Client: The target is thioredoxin, a thiol reductase from Halobacteria, and the binder is a nanobody.

Target sequence: MAVTIKDFYADWCGPCKSQEQILEELEAEYDGVEFERIDVDERQEIANEYQVRSLPTLIVENDEGIVDRFVGVTQADDLTDAFEKAQAGAEA

Starting nanobody: EVQLVESGGGLVQPGRSLTLSCAASGFTGIFFLMGWYRQAPGKQRELVAAIVQGSTYYADSVKGRFTISRDNAKNSIYLQMNSLRPEDTALYYCAAKRGILSPLYWGQGTQVTVSS

What is the site like?

Consultant: Numbering each chain sequentially, it spans target loops around Trp12, Asp41 and Val52 to Leu55, plus helical residues including Lys17, Gln44 and Ala47. All structures and binding outcomes here are computed predictions, with no experiment behind them. The parent means the best design so far.

Client: What about serine 102 to threonine with proline 103 to serine? Both original CDR3 residues only graze target Gln44.

Consultant: Predicted affinity is essentially unchanged, so the parent stays. Both new residues hydrogen-bond to Gln44, Thr102 through its backbone, and binder Leu101 reaches target Asn48. The new bonds may merely replace bonds to water.

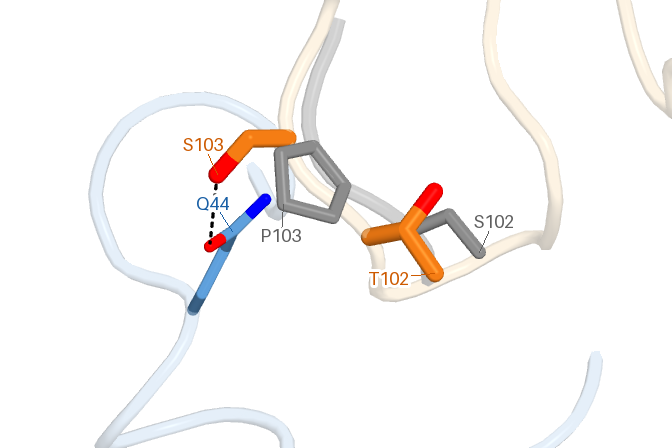
Serine 102 to threonine and proline 103 to serine beside target Gln44, with old side chains gray, new ones orange and target residues blue. In every panel, a dashed line is a polar contact in that particular model; the text follows the consensus of the predictions, so the two can differ.

Client: In CDR3, Lys97 lies against target Trp12 and forms a salt bridge with Asp41. What does lysine 97 to tyrosine do?

Consultant: Predicted affinity decreases sharply. The model cannot place this variant reliably, so its contacts are unknown. Losing the positive charge opposite Asp41 is a plausible cause.

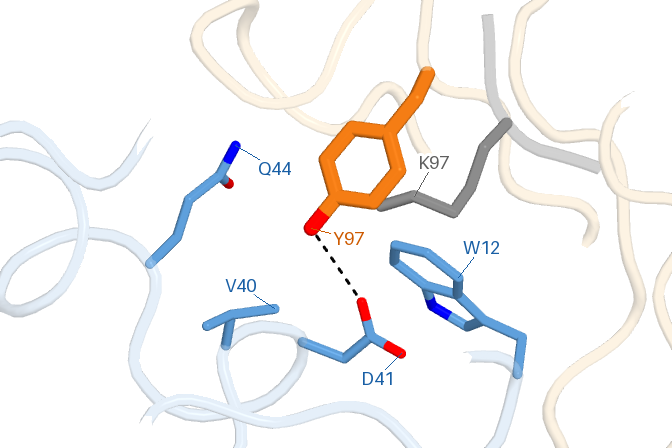
Lysine 97 to tyrosine, with target Trp12, Val40, Asp41 and Gln44.

Client: And tyrosine 57 to arginine, in CDR2? The tyrosine just brushes target Asp11.

Consultant: The variant is about as likely to bind, by the model, and is not kept. Arg57 hydrogen-bonds to the Asp11 backbone and rests on target Trp12, while binder Ile100 reaches target Arg53. These extra contacts bring no evident benefit.

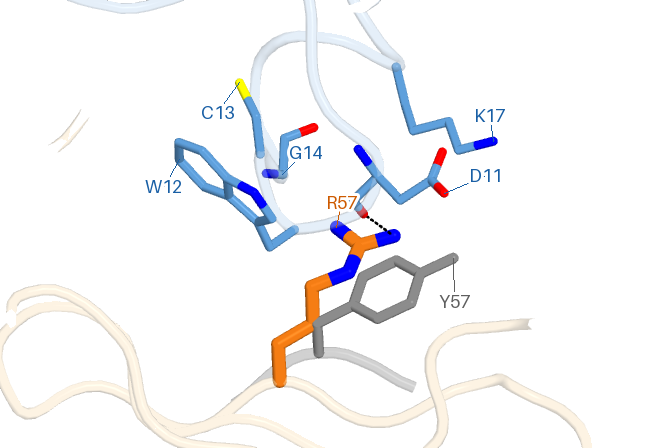
Tyrosine 57 to arginine near target Asp11, Trp12 and Lys17.

Client: Leu33 in CDR1 sits against target Trp12. How does leucine 33 to glutamate fare?

Consultant: It is expected to reduce affinity. No dependable binding arrangement emerges, but a carboxylate probably makes a poor substitute for a hydrophobic side chain beside the indole ring.

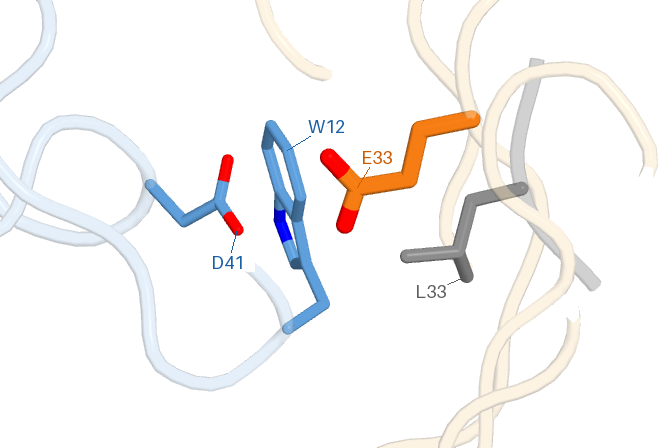
Leucine 33 to glutamate, with target Trp12 and Asp41.

Client: What about leucine 104 to histidine? This CDR3 leucine contacts target Asp41.

Consultant: Predicted affinity increases, and this variant becomes the parent. His104 lies against the same aspartate, so contacts alone don't explain the gain. A polar imidazole may be a better neighbor for that carboxylate than leucine is.

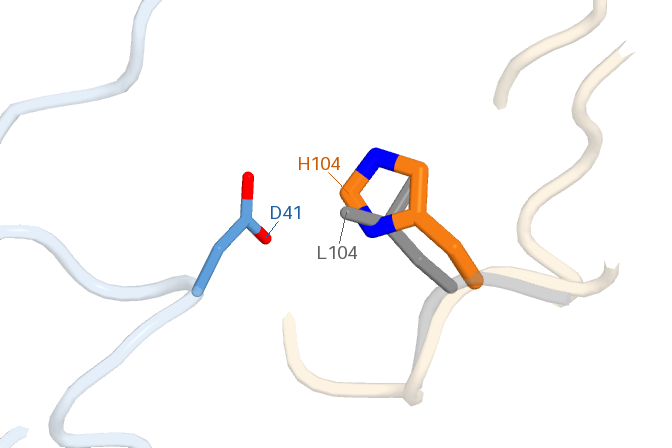
Leucine 104 to histidine beside target Asp41.

Client: In this parent, Tyr57 touches target Lys17, and Ile100 in CDR3 touches target Trp12 and Ser54. What comes of tyrosine 57 to asparagine with isoleucine 100 to phenylalanine?

Consultant: The pair is expected to enhance affinity, and both mutations carry forward. Asn57 hydrogen-bonds to the backbone of target Asp11. Phe100 keeps the isoleucine's contacts and adds target Val52, Arg53 and Leu55. The broad ring may fit that loop better, though neither mutation can be credited alone.

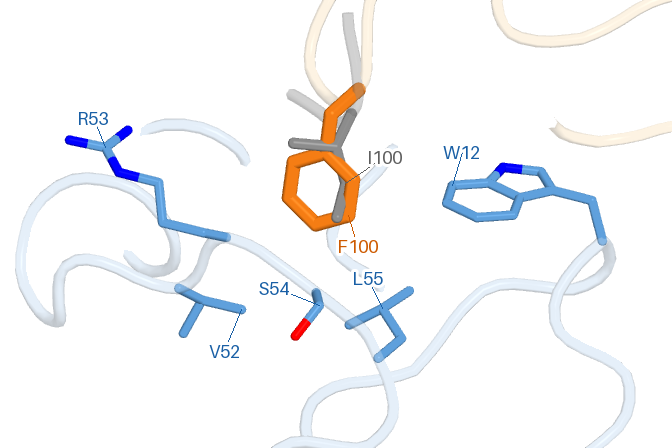
Isoleucine 100 to phenylalanine among target Trp12 and Val52 to Leu55.

Client: Phe32 in CDR1 also leans on target Trp12. What happens with phenylalanine 32 to tryptophan?

Consultant: Predicted affinity holds roughly level, and the parent keeps Phe32. Trp32 still meets Trp12, although binder Lys97 loses its contact with that ring. A larger aromatic seems tolerated without adding anything.

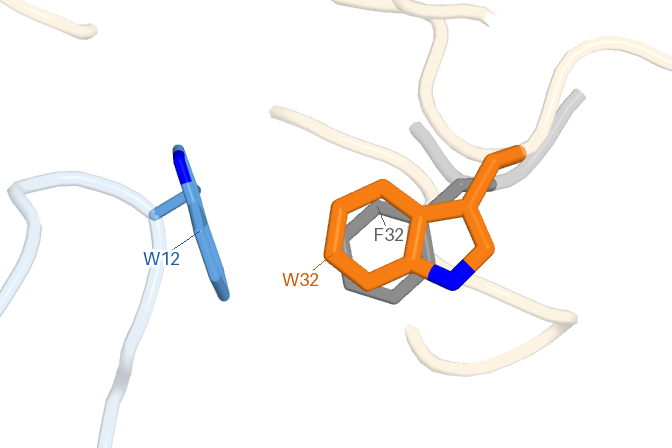
Phenylalanine 32 to tryptophan beside target Trp12.

Client: And phenylalanine 32 to tyrosine with lysine 97 to histidine? Both parent residues touch target Trp12, and the lysine pairs with Asp41.

Consultant: This variant is much less likely to bind, by the model. Tyr32 stays against Trp12, but His97 hardly reaches Trp12 or Asp41. The missing salt bridge is the likelier cause, since histidine is shorter and mostly neutral, but the tyrosine's effect is not isolated.

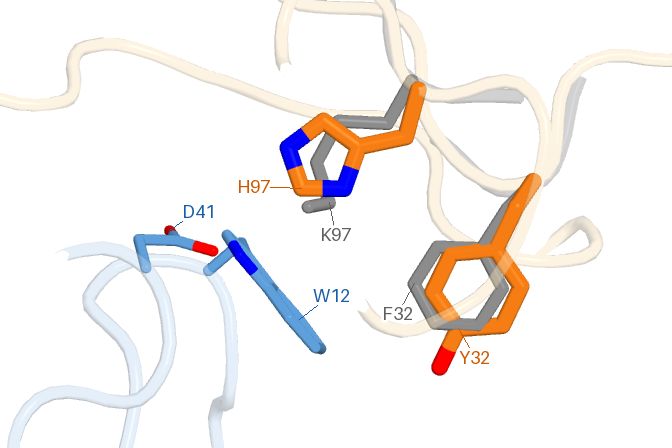
Lysine 97 to histidine and phenylalanine 32 to tyrosine, with target Trp12 and Asp41.

Client: What about lysine 97 to tryptophan alone, starting from those same contacts with target Trp12 and Asp41?

Consultant: Predicted affinity decreases. Trp97 only skims both residues. Binder Tyr37 also loses its hydrogen bond and packing with target Asp11, and binder Leu101 its backbone bond to target Gln44. Bulk apparently cannot replace the charge, and may shift the wider interface.

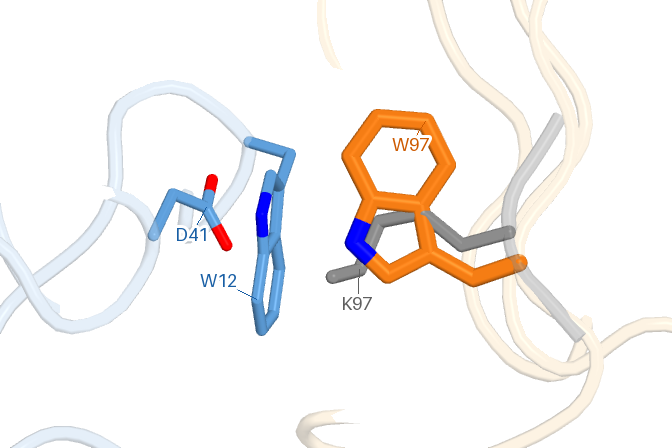
Lysine 97 to tryptophan near target Trp12 and Asp41.

Client: How does phenylalanine 32 to leucine do, where the ring rests on target Trp12?

Consultant: By the model, binding is less likely. Leu32 makes no lasting contact with the target, and binder Leu101 comes away from target Val40 and Ala47. Leucine probably lacks the reach and flat face of an aromatic ring.

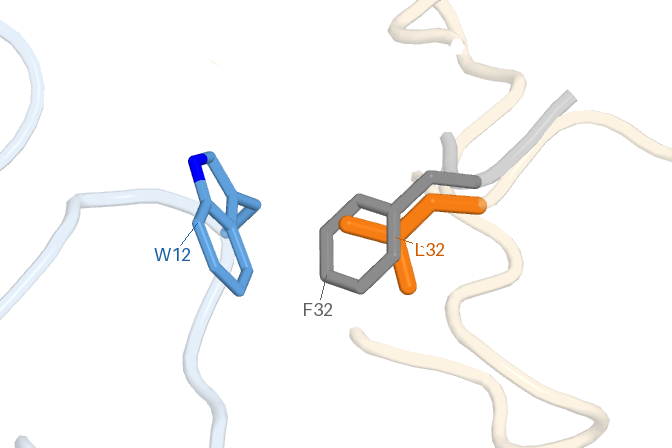
Phenylalanine 32 to leucine, with target Trp12.

Client: Leu101 in CDR3 touches target Val40 and Ala47, and its backbone bonds to Gln44. What does leucine 101 to tyrosine give?

Consultant: Little changes in predicted affinity, so Leu101 stays. Tyr101 keeps the Gln44 bond and Ala47 contact, meets target Asn48 and hydrogen-bonds to the backbone of target Val52. Binder Phe100 takes over the Val40 contact. It looks like an even trade.

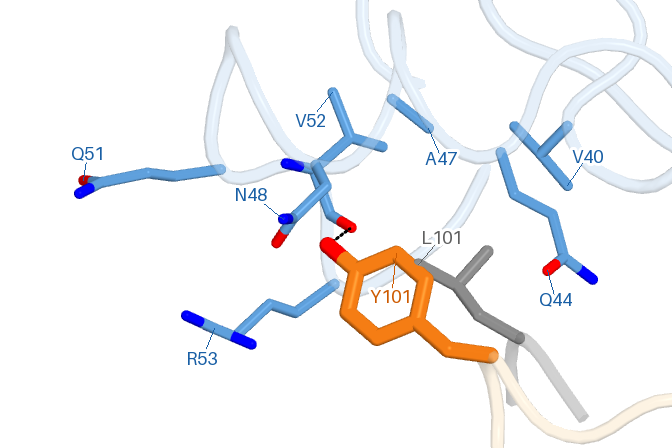
Leucine 101 to tyrosine among target Val40, Gln44, Ala47, Asn48 and Val52.

Client: And phenylalanine 32 to isoleucine, at that contact with target Trp12?

Consultant: The mutation is expected to reduce affinity. Like leucine, Ile32 has no stable hold on the target. Since tryptophan is tolerated, the position seems to need an aromatic ring more than hydrophobicity alone.

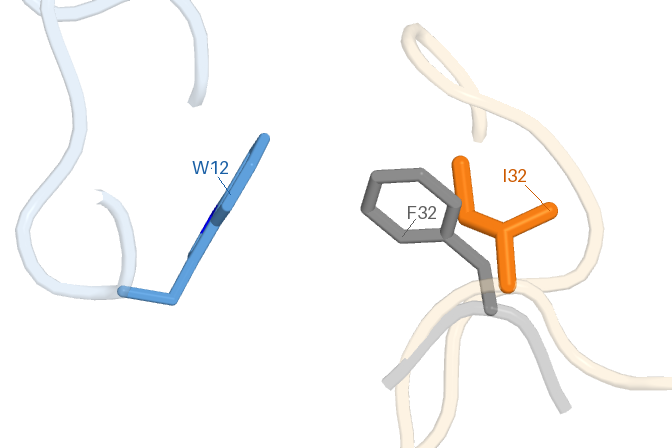
Phenylalanine 32 to isoleucine, with target Trp12.

Client: Gly99 in CDR3 has no consistent contact with the target. What about glycine 99 to glutamate?

Consultant: This variant is more likely to bind, by the model, and becomes the parent. Glu99 has no consistent contact either, so the contacts offer no explanation. Replacing a flexible glycine might steady the loop.

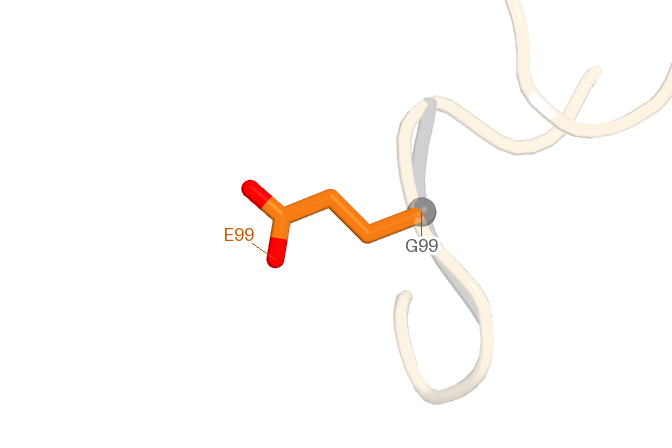
Glycine 99 to glutamate, with no target residue close enough to draw.

Client: What does lysine 97 to asparagine do? The lysine still lies on target Trp12 and pairs with Asp41.

Consultant: It brings a large decrease in predicted affinity. Asn97 does not engage the target steadily, and binder Tyr37 loses target Asp11, although binder Asn57 gains packing against Trp12. A short, neutral amide presumably supplies neither the reach nor the charge of lysine.

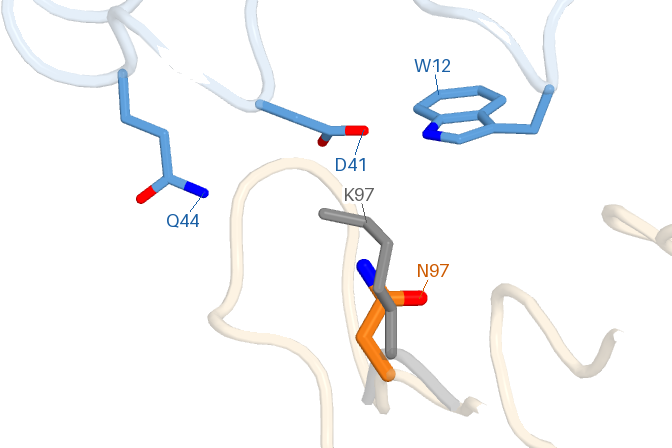
Lysine 97 to asparagine, with target Trp12, Asp41 and Gln44.

Client: Binder Asn57 now hydrogen-bonds to the backbones of target Trp12 and Gly14, while Phe100 covers target Trp12 and Val52 to Leu55. What about asparagine 57 to glutamate with phenylalanine 100 to leucine?

Consultant: Predicted affinity is about the same, and the parent stands. Glu57 only grazes Trp12 and Gly14, and Leu100 retains just target Ser54. The contacts don't explain why these losses cost so little, and one mutation could be masking the other.

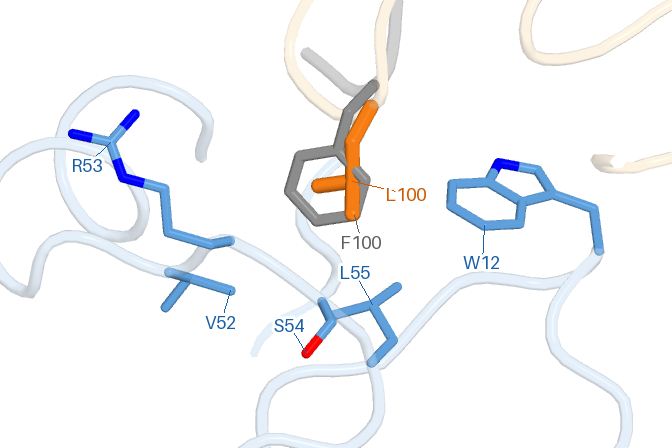
Phenylalanine 100 to leucine, with target Trp12 and Val52 to Leu55.

Client: And phenylalanine 100 to glutamine, on that same patch of target Trp12 and Val52 to Leu55?

Consultant: Predicted affinity decreases. Gln100 touches target Trp12 and Ser54 and hydrogen-bonds to the Arg53 backbone, but gives up Val52 and Leu55. Binder Leu101 also loses target Ala47. The polar bond probably fails to repay the lost hydrophobic packing.

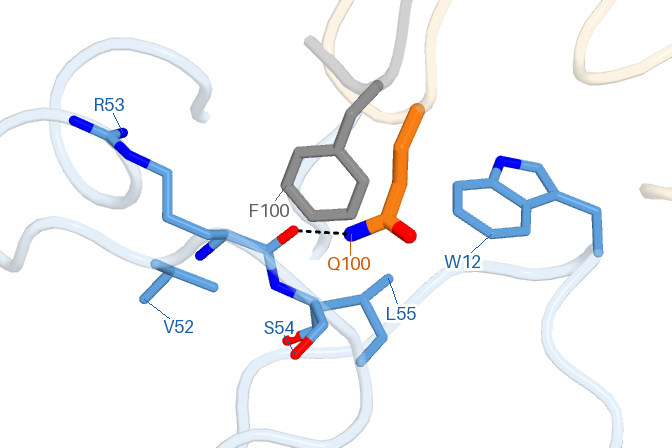
Phenylalanine 100 to glutamine, with target Trp12 and Val52 to Leu55.

Client: Which design ranks highest overall?

Consultant: The one carrying tyrosine 57 to asparagine, glycine 99 to glutamate, isoleucine 100 to phenylalanine and leucine 104 to histidine. Its predicted affinity is far above that of the starting nanobody, though confidence in the modelled interface is moderate.

Final nanobody: EVQLVESGGGLVQPGRSLTLSCAASGFTGIFFLMGWYRQAPGKQRELVAAIVQGSTNYADSVKGRFTISRDNAKNSIYLQMNSLRPEDTALYYCAAKREFLSPHYWGQGTQVTVSS

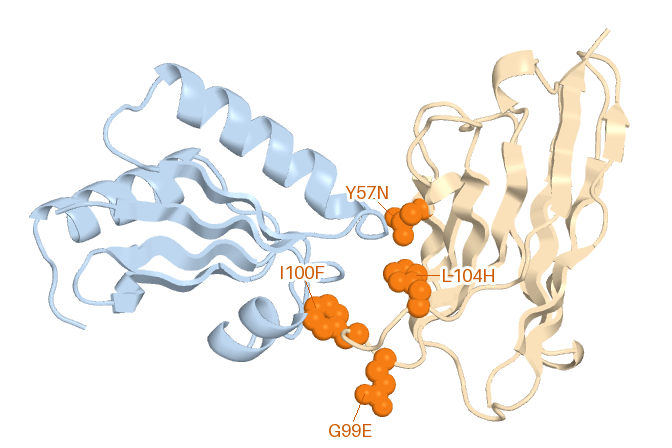
The whole final complex, with the target pale blue, the binder pale orange and side chains that differ from the start as orange spheres.

Client: So what does this target want from a binder?

Consultant: The predictions favor surrounding target Trp12 with hydrophobic side chains, here binder Phe32, Leu33, Leu47, Val52 and Phe100. They also favor lysine at binder position 97, which touches that ring and pairs with target Asp41. Position 32 prefers an aromatic. Position 100 appears to prefer a hydrophobic residue, and position 101 accepts leucine or tyrosine against the target helix.

Around this core, the model favors binder His104 beside target Asp41, and Glu99 over glycine. Position 57 seems permissive. In the framework, Tyr37 hydrogen-bonds to target Asp11 and Asp60 forms a salt bridge with target Lys17, though no variant changes either.

The predictions argue against replacing binder Lys97, or placing an aliphatic residue at 32, glutamate at 33 or glutamine at 100. Extra hydrogen bonds alone are no assurance of higher predicted affinity.